# Reading an antibody interface on a surface-adhesin E-like protein

The target is a surface-adhesin protein E-like domain-containing protein from unclassified Variovorax.

Target sequence: MNSPTRLRHIALALACACTAPHALATDWRRVGNPTPDGDNIYLDVNGPAREPGGHVVASLLFDYGQEHRTADGRAYGSDVRITRIDCQRERLADQSIVSYAGRASQGPVVRRMVRPPSEAEAAMEPALQHSTGQAIVWAVCELMVRGKPRGYKPPP

Starting binder, an antibody Fv with a heavy chain (HC) and a light chain (LC), each numbered sequentially: VH: QVQLVQSGAEVKKPGSSVKVSCKASGGSIDKYTYGWVRQAPGQGLEWVGSVLPFWDKINYARKFQGRVTITADKSSNIAYMELTSLRFEDTAVYYCARYDITPEGVLSPGGITLTVVWGQGTTVTVSS VL: QSALTQPPSASGSPGQSVTISCTGTYNDVGGFDFLSWYQQHAGKVPKLMIFEVSKRASGVPDRFSGSKSGNTASLTVSGLQAEDEADYYCSSFRFPGPHDVFGGGTKLTVL

Modelled complex:
């Protein structure tokens, strides 16, 4: 009984070491149909989180059917985006965009664009009719209300 | 199984207000869109507005903007529609409806199933 | 005035097919698949028949079908039966977005 402080420090340290992410493994599910260029957009259905103030933050994978290039000519095949969504007003903005050389977020990072949450909130735009933005808002906001789609099977 | 039970018939004078209630039995109203649709005698269906309580998302038909207030009380599971400055042409049966949208596979509008449950209707008569 | 235009009436004999049109704008019909059809018998509450242009609601017979071309949606009732006599309304409904539109209704008479 002489080491209650050491045992409490060890227990506290173990509790801190056990604060590993509580999120489930990433599970990409397609949002909408492929574009004519073969682009696919995926939502991590285990990722969306409602923040204080009511906005939803979600992770999206843009998997491009054709090569894209940065302004300085570097090729990339996919983006992983953190997107902020206002489900009440149907508005969204990207909070971060990480571009990967390969498809499906494979290969080295080619480009990284990040802005603070406050700047993302200020940059929000209405989801345009018939746009990718409309499909994203709808999918994210329905997922938060209804849960995963009927017939959902988690990955092995 | 959910049922929507609406408040009883009302007779109102022009210029007054009416507040119609729609109580959902068998579950929370939080996660469903509740629409209000009216039908004047011998006339068609006319959408008035809706509320989705989960997002506090409220929409009104342009014709009613400024005269209608749609609310939901999550604790009592009652949706309300209040129409002010009543006119003779507001005489109608007012229905509430619950829209149950269930996503299917692909997370897009083309991947849903829709079910709609109607209340029994509330007759509002505006007469002098 | 309704933003969705339907003929005020339609008729057919038992066993025939009848098509009811619903014409709107790009924003109400052409650009979206959130178009529904409702059936209402006299003195009854409306019943959802078709949603997302062409999907039948649960329990709706397959003789009811829906389609869209441009800004015009169509409800087709084949093998017409006496109980099909009712009022039919198209509706442009987009969840969770705003929309507010019913057509003026079509009275279907079975001769």
């Amino acid at each position: 009984m002489n080491s209650p402080t050491r045992l409490r420090h060890i227990a506290l340290a173990l509790a801190c070491a056990c604060t590993a992410p509580h999120a489930l493994a990433t599970d990409w599910r397609r949002v909408g149909n492929p574009t004519p260029d073969g682009d696919n957009i995926y939502l991590d259905v285990n990722g969306p989180a409602r923040e204080p103030g009511g906005h939803v933050v979600a992770s999206l994978l843009f998997d491009y059917g054709q090569e894209h290039r940065t302004a300085d000519g570097r090729a990339y095949g996919s983006d992983v985006r953190i997107t902020r969504i206002d489900c009440q007003r149907e508005r969204l903005a990207d909070q971060s965009i990480v571009s990967y050389a390969g498809r499906a977020s494979q290969g080295p990072v080619v480009r990284r664009m990040v802005r603070p949450p406050s700047e993302a909130e200020a940059a929000m735009e209405p989801a345009l009719q018939h746009s990718t933005g409309q499909a994203i808002v709808w999918a994210v906001c329905e997922l938060m209300v209804r849960g995963k789609p009927r017939g959902y099977k988690p990955p092995p | 199984q959910v049922q929507l039970v609406q408040s009883g018939a009302e007779v109102k004078k022009p210029g007054s207000s009416v507040k119609v209630s729609c109580k959902a039995s068998g579950g929370s109203i939080d996660k469903y869109t509740y629409g209000w649709v009216r039908q004047a005698p011998g006339q068609g269906l006319e959408w008035v507005g809706s509320v989705l309580p989960f997002w506090d998302k409220i929409n009104y038909a342009r014709k009613f903007q400024g005269r209608v207030t749609i609310t939901a009380d999550k604790s009592s599971n009652i949706a309300y529609m209040e129409l002010t400055s009543l006119r003779f042409e507001d005489t109608a049966v007012y229905y509430c409806a619950r829209y149950d949208i269930t996503p299917e596979g692909v997370l897009s509008p083309g991947g849903i199933t829709l079910t709609v449950v109607w209340g029994q209707g509330t007759t509002v008569t505006v007469s002098s | 005035q309704s933003a969705l235009t339907q003929p005020p009436s339609a008729s057919g004999s038992p066993g025939q097919s009848v098509t009811i049109s619903c014409t709107g704008t790009y924003n109400d019909v052409g650009g979206f698949d959130f178009l529904s059809w409702y059936q209402q018998h006299a003195g009854k509450v409306p019943k959802l028949m078709i949603f997302e242009v062409s999907k039948r609601a649960s329990g709706v017979p397959d003789r009811f079908s829906g389609s869209k071309s441009g800004n015009t949606a169509s409800l087709t009732v084949s093998g017409l039966q006496a109980e099909d006599e009712a009022d039919y309304y198209c509706s442009s409904f987009r969840f969770p977005g705003p929309h507010d539109v019913f057509g003026g209704g079509t009275k279907l008479t079975v001769l």

Every structure and every binding outcome below is computed by a prediction model; none has been measured in the lab.

## CDR-H3 at Arg30, CDR-H2 at Gln88

Would the HC L107Y/LC R94Y mutant bind the target less well than the incumbent, the best design so far (here, the starting one)? Yes, far less well, by prediction. In CDR-H3, HC Leu107 pairs backbone to backbone with target Arg30 and rests its side chain against target Leu43 and Pro149. LC Arg94, in CDR-L3, only grazes target Gln129. The model can't place either new side chain reliably. Tyr is bulkier than Leu and may not fit the same space, but the two mutations aren't separated. The incumbent stays.

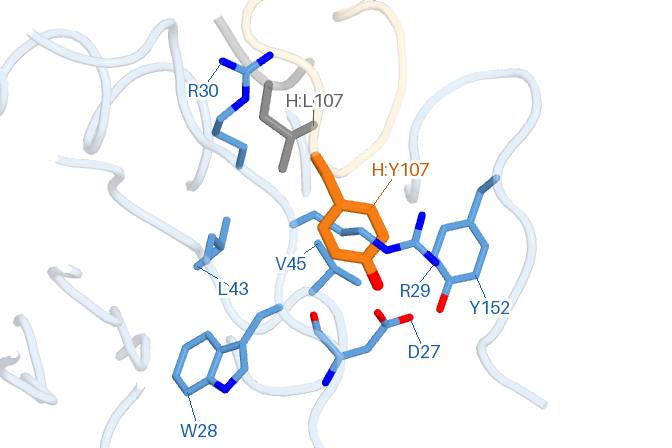
HC L107Y beside target Arg29, Arg30, Leu43 and Tyr152, with the old side chain in gray, the new one in orange and the target in blue. In every panel, a dashed line is a polar contact in that particular model; the text follows the consensus of the predictions, so the two can differ.

What happens to affinity for the target when HC D56Y/S108K is introduced into the incumbent? Predicted affinity falls steeply. HC Asp56, in CDR-H2, holds target Gln88 through a backbone hydrogen bond, while HC Ser108, in CDR-H3, lightly meets target Gly32 and Trp138. Neither replacement settles into a dependable position. Both are much larger than the residues they replace, so crowding is a plausible cause. The incumbent is unchanged.

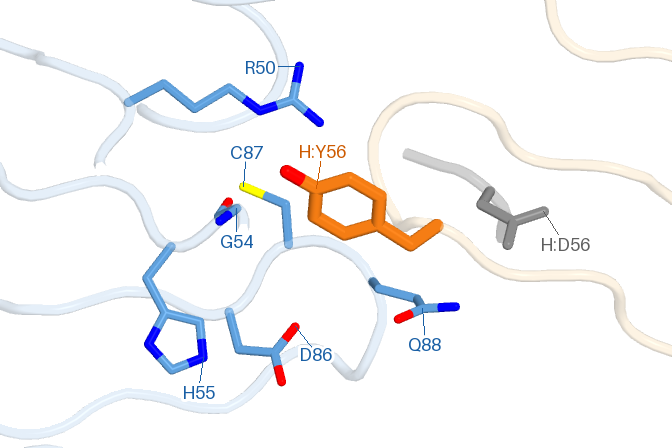
HC D56Y overlaid on the incumbent's pose, near target Arg50, Cys87 and Gln88.

## The CDR-H2 tip and CDR-L1

True or false: HC W55F/K57T would boost the incumbent's affinity for the target. False; affinity is predicted to drop a long way. HC Trp55 lies against target Arg50, Val56, Cys87, Cys141, Met144 and Val145, and its neighbor HC Lys57 lies along target Glu90. The mutant's contacts can't be read with confidence. Phe keeps an aromatic ring but a smaller one, which may fill this broad site less well. Neither mutation is carried forward.

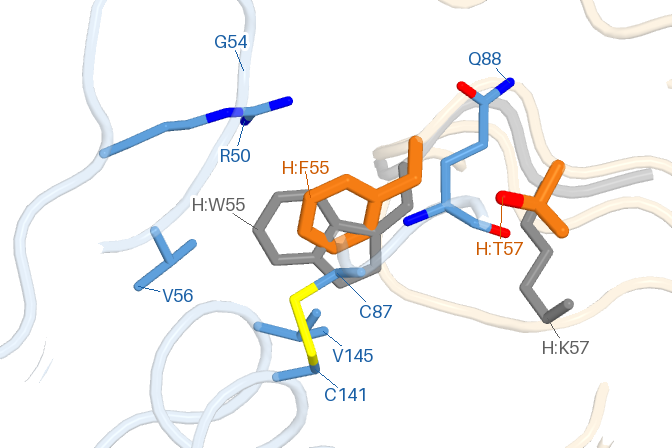
HC W55F and K57T overlaid on the incumbent's pose, near target Arg50, Val56, Gln88, Cys141 and Val145.

Would a mutant carrying HC F54L/LC F32N bind less well than the incumbent? Yes, the model expects much weaker binding. HC Phe54 sits in CDR-H2 against target Met144 and Val145; LC Phe32 sits in CDR-L1 against target Gln129 and His130. Neither new residue has a trustworthy placement. Both mutations remove an aromatic ring, a likely loss of contact surface, though the result can't be pinned on one of them. The incumbent stands.

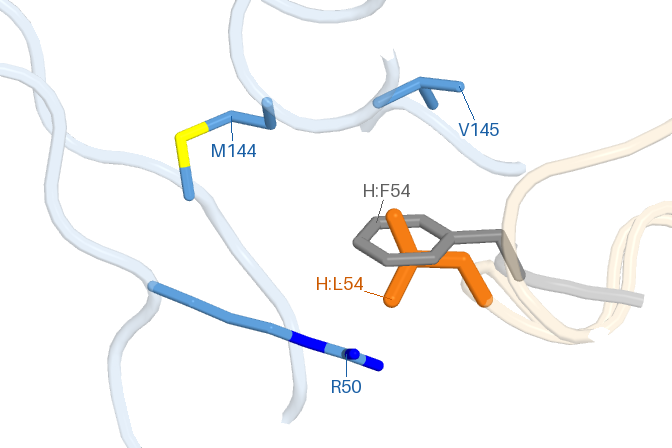
HC F54L near target Arg50, Met144 and Val145.

## CDR-H3 near Arg146 and Glu142

What happens to affinity when HC I101F/LC N27R goes into the incumbent? It holds about steady, by prediction. HC Ile101, in CDR-H3, makes a backbone hydrogen bond to target Arg146, and Phe101 keeps it. That bond doesn't use the side chain, which may be why the swap is tolerated. In CDR-L1, LC Asn27 loses a faint touch on target Gln129 on becoming Arg, and nearby LC Tyr26 no longer rests on target His130. With no clear gain, the incumbent remains.

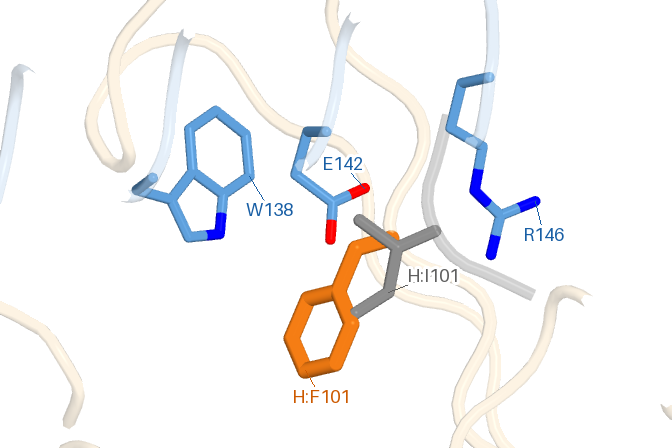
HC I101F near target Trp138, Glu142 and Arg146.

True or false: HC P103M/LC P98S would boost the incumbent's affinity. True, affinity is predicted to go up. In CDR-H3, HC Pro103 sits against target Arg146; Met103 reaches target Glu142, Leu143 and Pro149 instead. In CDR-L3, LC Pro98 has no lasting contact, and Ser98 only brushes target Glu90. HC Trp55 also gains a side-chain hydrogen bond to the backbone of target Cys141. Met's longer, flexible side chain may help it cover more surface, but the mutations arrive together and share the credit. Both are carried forward: this mutant is the new incumbent.

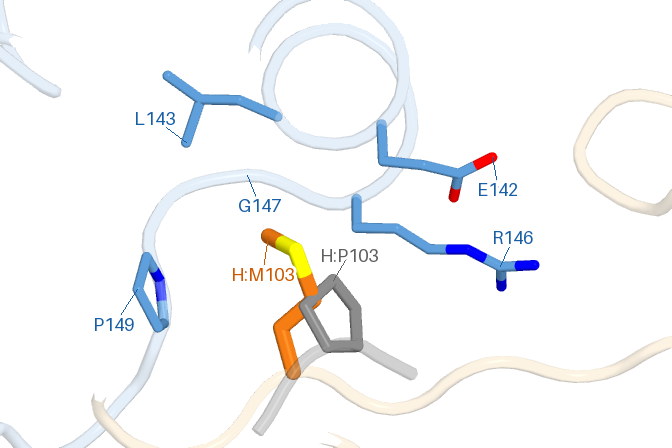
HC P103M near target Glu142, Leu143, Arg146 and Pro149.

Would HC F54A/M103P make the new incumbent bind less well? Yes, far less well, the model predicts. HC Ala54 keeps only a slight touch on target Val145, losing the Met144 contact that Phe54 has. HC Pro103, a return to the starting residue, goes back to target Arg146, keeps Pro149, and gives up Glu142 and Leu143. Ala is much smaller than Phe, so lost packing is a reasonable inference, with the share of each mutation unknown. The incumbent keeps HC Phe54 and Met103.

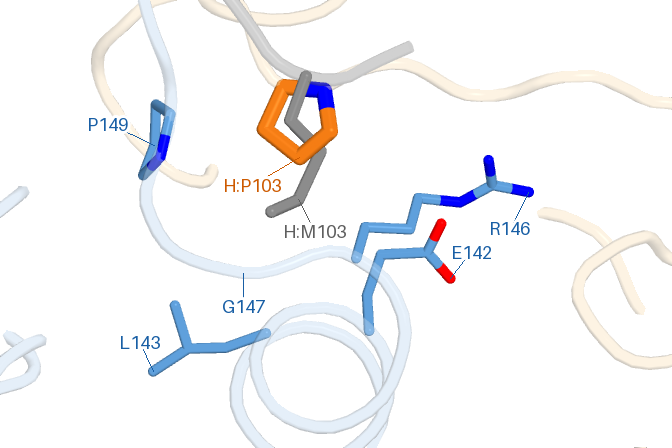
HC M103P near target Glu142, Leu143, Arg146 and Pro149.

## Around Gln88, Glu90 and Arg30

What happens to affinity when HC D56W/LC S98K is introduced into the incumbent? Predicted affinity falls sharply. HC Asp56 offers its backbone to target Gln88, and LC Ser98 lightly meets target Glu90. A Lys opposite an acidic Glu looks attractive on charge alone, yet neither new residue is placed reliably, so the contacts don't explain the loss. The bulk of Trp56 is one possible culprit. The incumbent is kept.

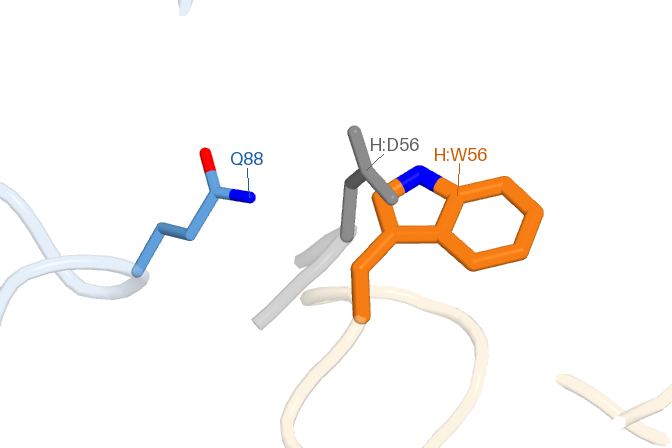
HC D56W near target Gln88.

True or false: HC F54V/L107I would boost the incumbent's affinity. False; it is predicted to go down, though less drastically than with F54A/M103P. HC Val54 only skims target Val145 and loses Met144. HC Ile107 keeps its backbone pairing with target Arg30 but loses the one with Gly32, and its side chain shifts from target Ala139 to Arg29. Val is smaller than Phe, which may account for part of the loss. Neither mutation is adopted.

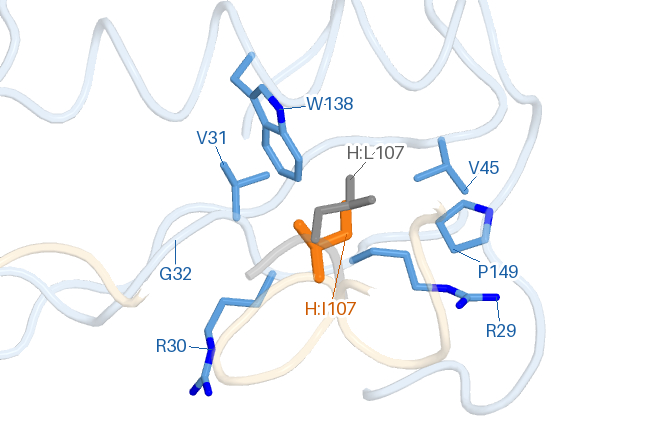
HC L107I near target Arg29, Arg30, Gly32 and Trp138.

Would the LC V29G/S98H mutant bind less well than the incumbent? No, it is predicted to bind better. LC residue 29, in CDR-L1, has no steady target contact before or after. LC His98, in CDR-L3, both hydrogen-bonds to target Glu90 and lies against it, where Ser98 made only a light touch. Elsewhere, HC Met103 and LC Phe32 gain contact with target Trp138, and LC Phe32 with Ala135. A polar ring beside an acidic residue is a sensible match, but the two mutations aren't tested apart. Both are carried forward in the new incumbent.

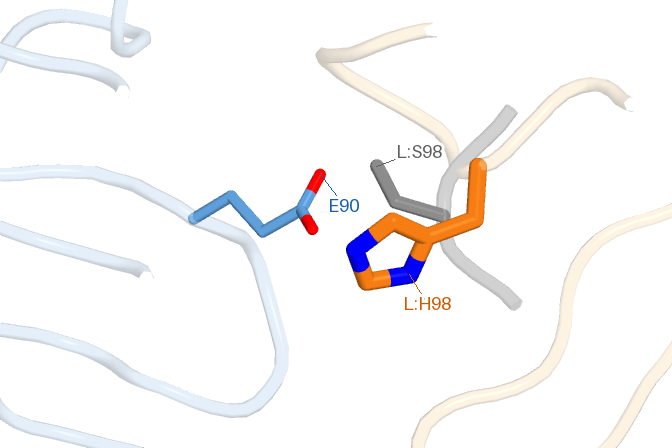
LC S98H near target Glu90.

## CDR-L3 and CDR-L1 beside the heavy chain

What happens to affinity when HC V106T/LC P96L is introduced into the incumbent? It falls, by prediction. HC Val106, in CDR-H3, has slight contacts with target Arg30, Pro149 and Tyr152; Thr106 loses the one with Tyr152. LC Pro96, in CDR-L3, grazes Glu90, Ala127, Leu128 and Gln134, whereas Leu96 settles against target Trp138, Cys141 and Glu142. HC Lys57 also loses its contact with target Gln88. Leu96's firmer contacts don't bring a better result, and the contact list doesn't fully say why. The incumbent holds.

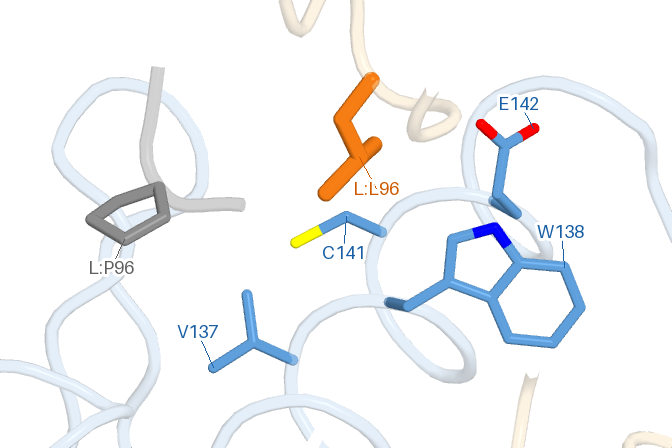
LC P96L near target Val137, Trp138, Cys141 and Glu142, with the old binder laid onto the new pose.

True or false: HC F54P/LC Y26I would boost the incumbent's affinity. False; a large drop is predicted. HC Pro54 still meets target Val145 but not Met144, and HC Lys31 loses its own contact with Val145. LC Ile26 leaves target Gln129 and His130, which Tyr26 covers, while LC Gly31 gains a backbone hydrogen bond to target Asn33. Losing two aromatic side chains probably outweighs that gain. The incumbent is unchanged.

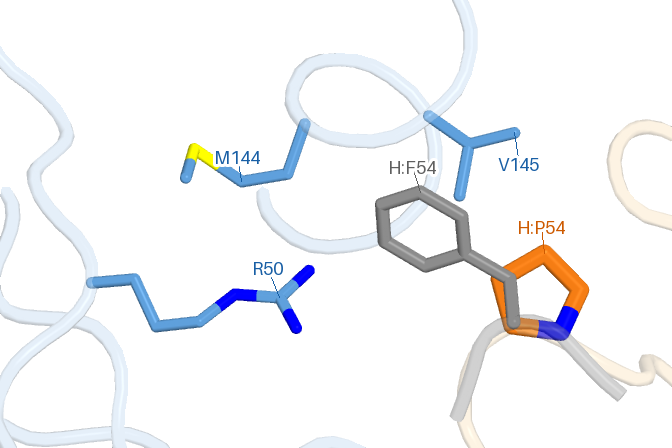
HC F54P near target Arg50, Met144 and Val145.

## Trp55 and its surroundings

Would HC W55T/LC G29S leave the incumbent binding less well? Yes, much less well, according to the model. HC Trp55 covers a wide patch from target Arg50 to Val145 and hydrogen-bonds to the backbone of Cys141. Thr55 has no reliable placement, nor does LC Ser29, whose predecessor touches nothing on the target. Thr is far smaller than Trp and has no ring, a likely reason for the loss. The incumbent stays.

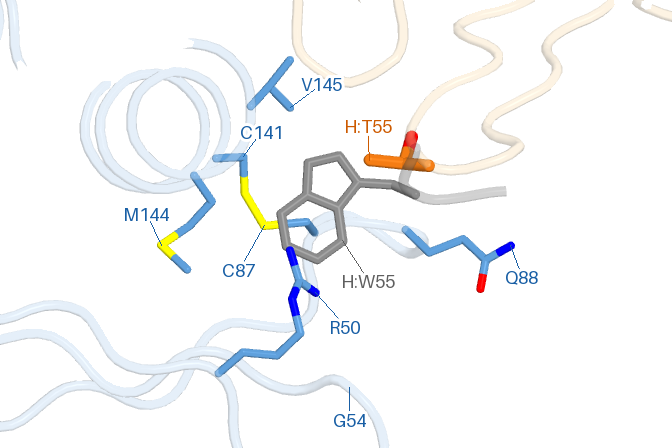
HC W55T near target Arg50, Cys87, Cys141, Met144 and Val145.

What happens to affinity when HC W55V/P109F is introduced into the incumbent? Predicted affinity falls steeply. Val55 can't offer Trp's broad ring or its side-chain hydrogen bond to Cys141. HC Pro109, in CDR-H3, rests against target Gly32 and Asn33, and the larger Phe109 isn't confidently placed. The loss of Trp may matter most, but the pairing leaves that open. Neither mutation is kept.

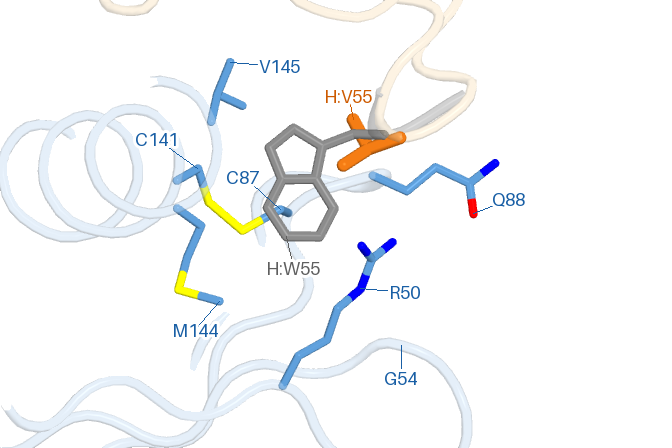
HC W55V overlaid on the incumbent's pose, near target Arg50, Cys87, Cys141 and Val145.

The overall best is therefore the mutant from the LC V29G/S98H trial. Relative to the start it carries HC P103M, LC V29G and LC P98H, and it is predicted to bind far better.

Final binder, heavy and light chains: VH: QVQLVQSGAEVKKPGSSVKVSCKASGGSIDKYTYGWVRQAPGQGLEWVGSVLPFWDKINYARKFQGRVTITADKSSNIAYMELTSLRFEDTAVYYCARYDITMEGVLSPGGITLTVVWGQGTTVTVSS VL: QSALTQPPSASGSPGQSVTISCTGTYNDGGGFDFLSWYQQHAGKVPKLMIFEVSKRASGVPDRFSGSKSGNTASLTVSGLQAEDEADYYCSSFRFPGHHDVFGGGTKLTVL

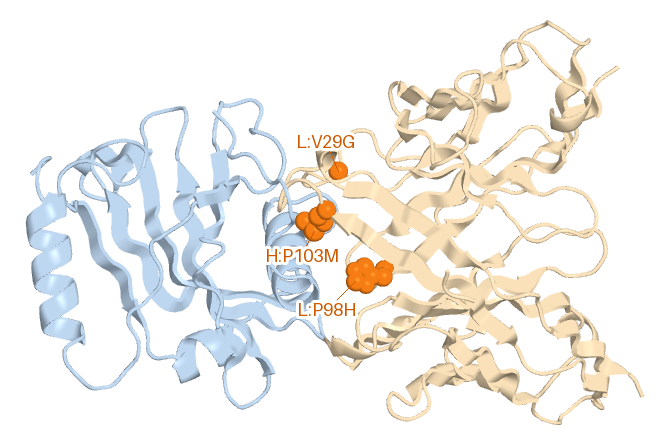
The whole final complex, with the target in pale blue, the binder in pale orange and the side chains that differ from the start as orange spheres.

## What this target wants from a binder

The predictions favor a large aromatic side chain at HC 55, set among target Arg50, Val56, Cys87, Cys141, Met144 and Val145. Trp is the best seen; Phe, Thr and Val all accompany steep losses. HC 54 favors Phe against Met144 and Val145: Leu, Ala, Val and Pro all come with weaker predicted binding. Every one of these mutations had a partner, so the pattern is suggestive, not proof.

At HC 56, keep Asp and avoid bulky aromatics, since Tyr and Trp both coincide with large drops. At HC 107, Leu is favored over Tyr or Ile, beside a backbone pairing with the target strand. HC 103 seems to suit a long, flexible, nonpolar side chain such as Met, near Trp138 and Glu142. HC 101 tolerates Ile or Phe, as its backbone bond to Arg146 survives the change.

On the light chain, a polar ring at 98 looks well matched to acidic Glu90; Lys there fared badly, but only alongside HC D56W. Aromatics at LC 26 and 32 are worth keeping for Gln129, His130, Ala135 and Trp138. HC Asp100, never varied, forms a salt bridge with Arg146 and is a sensible residue to leave alone. Above all, the predictions warn against trimming the CDR-H2 aromatics, and against assuming that more contacts, as with LC Leu96, must mean tighter binding.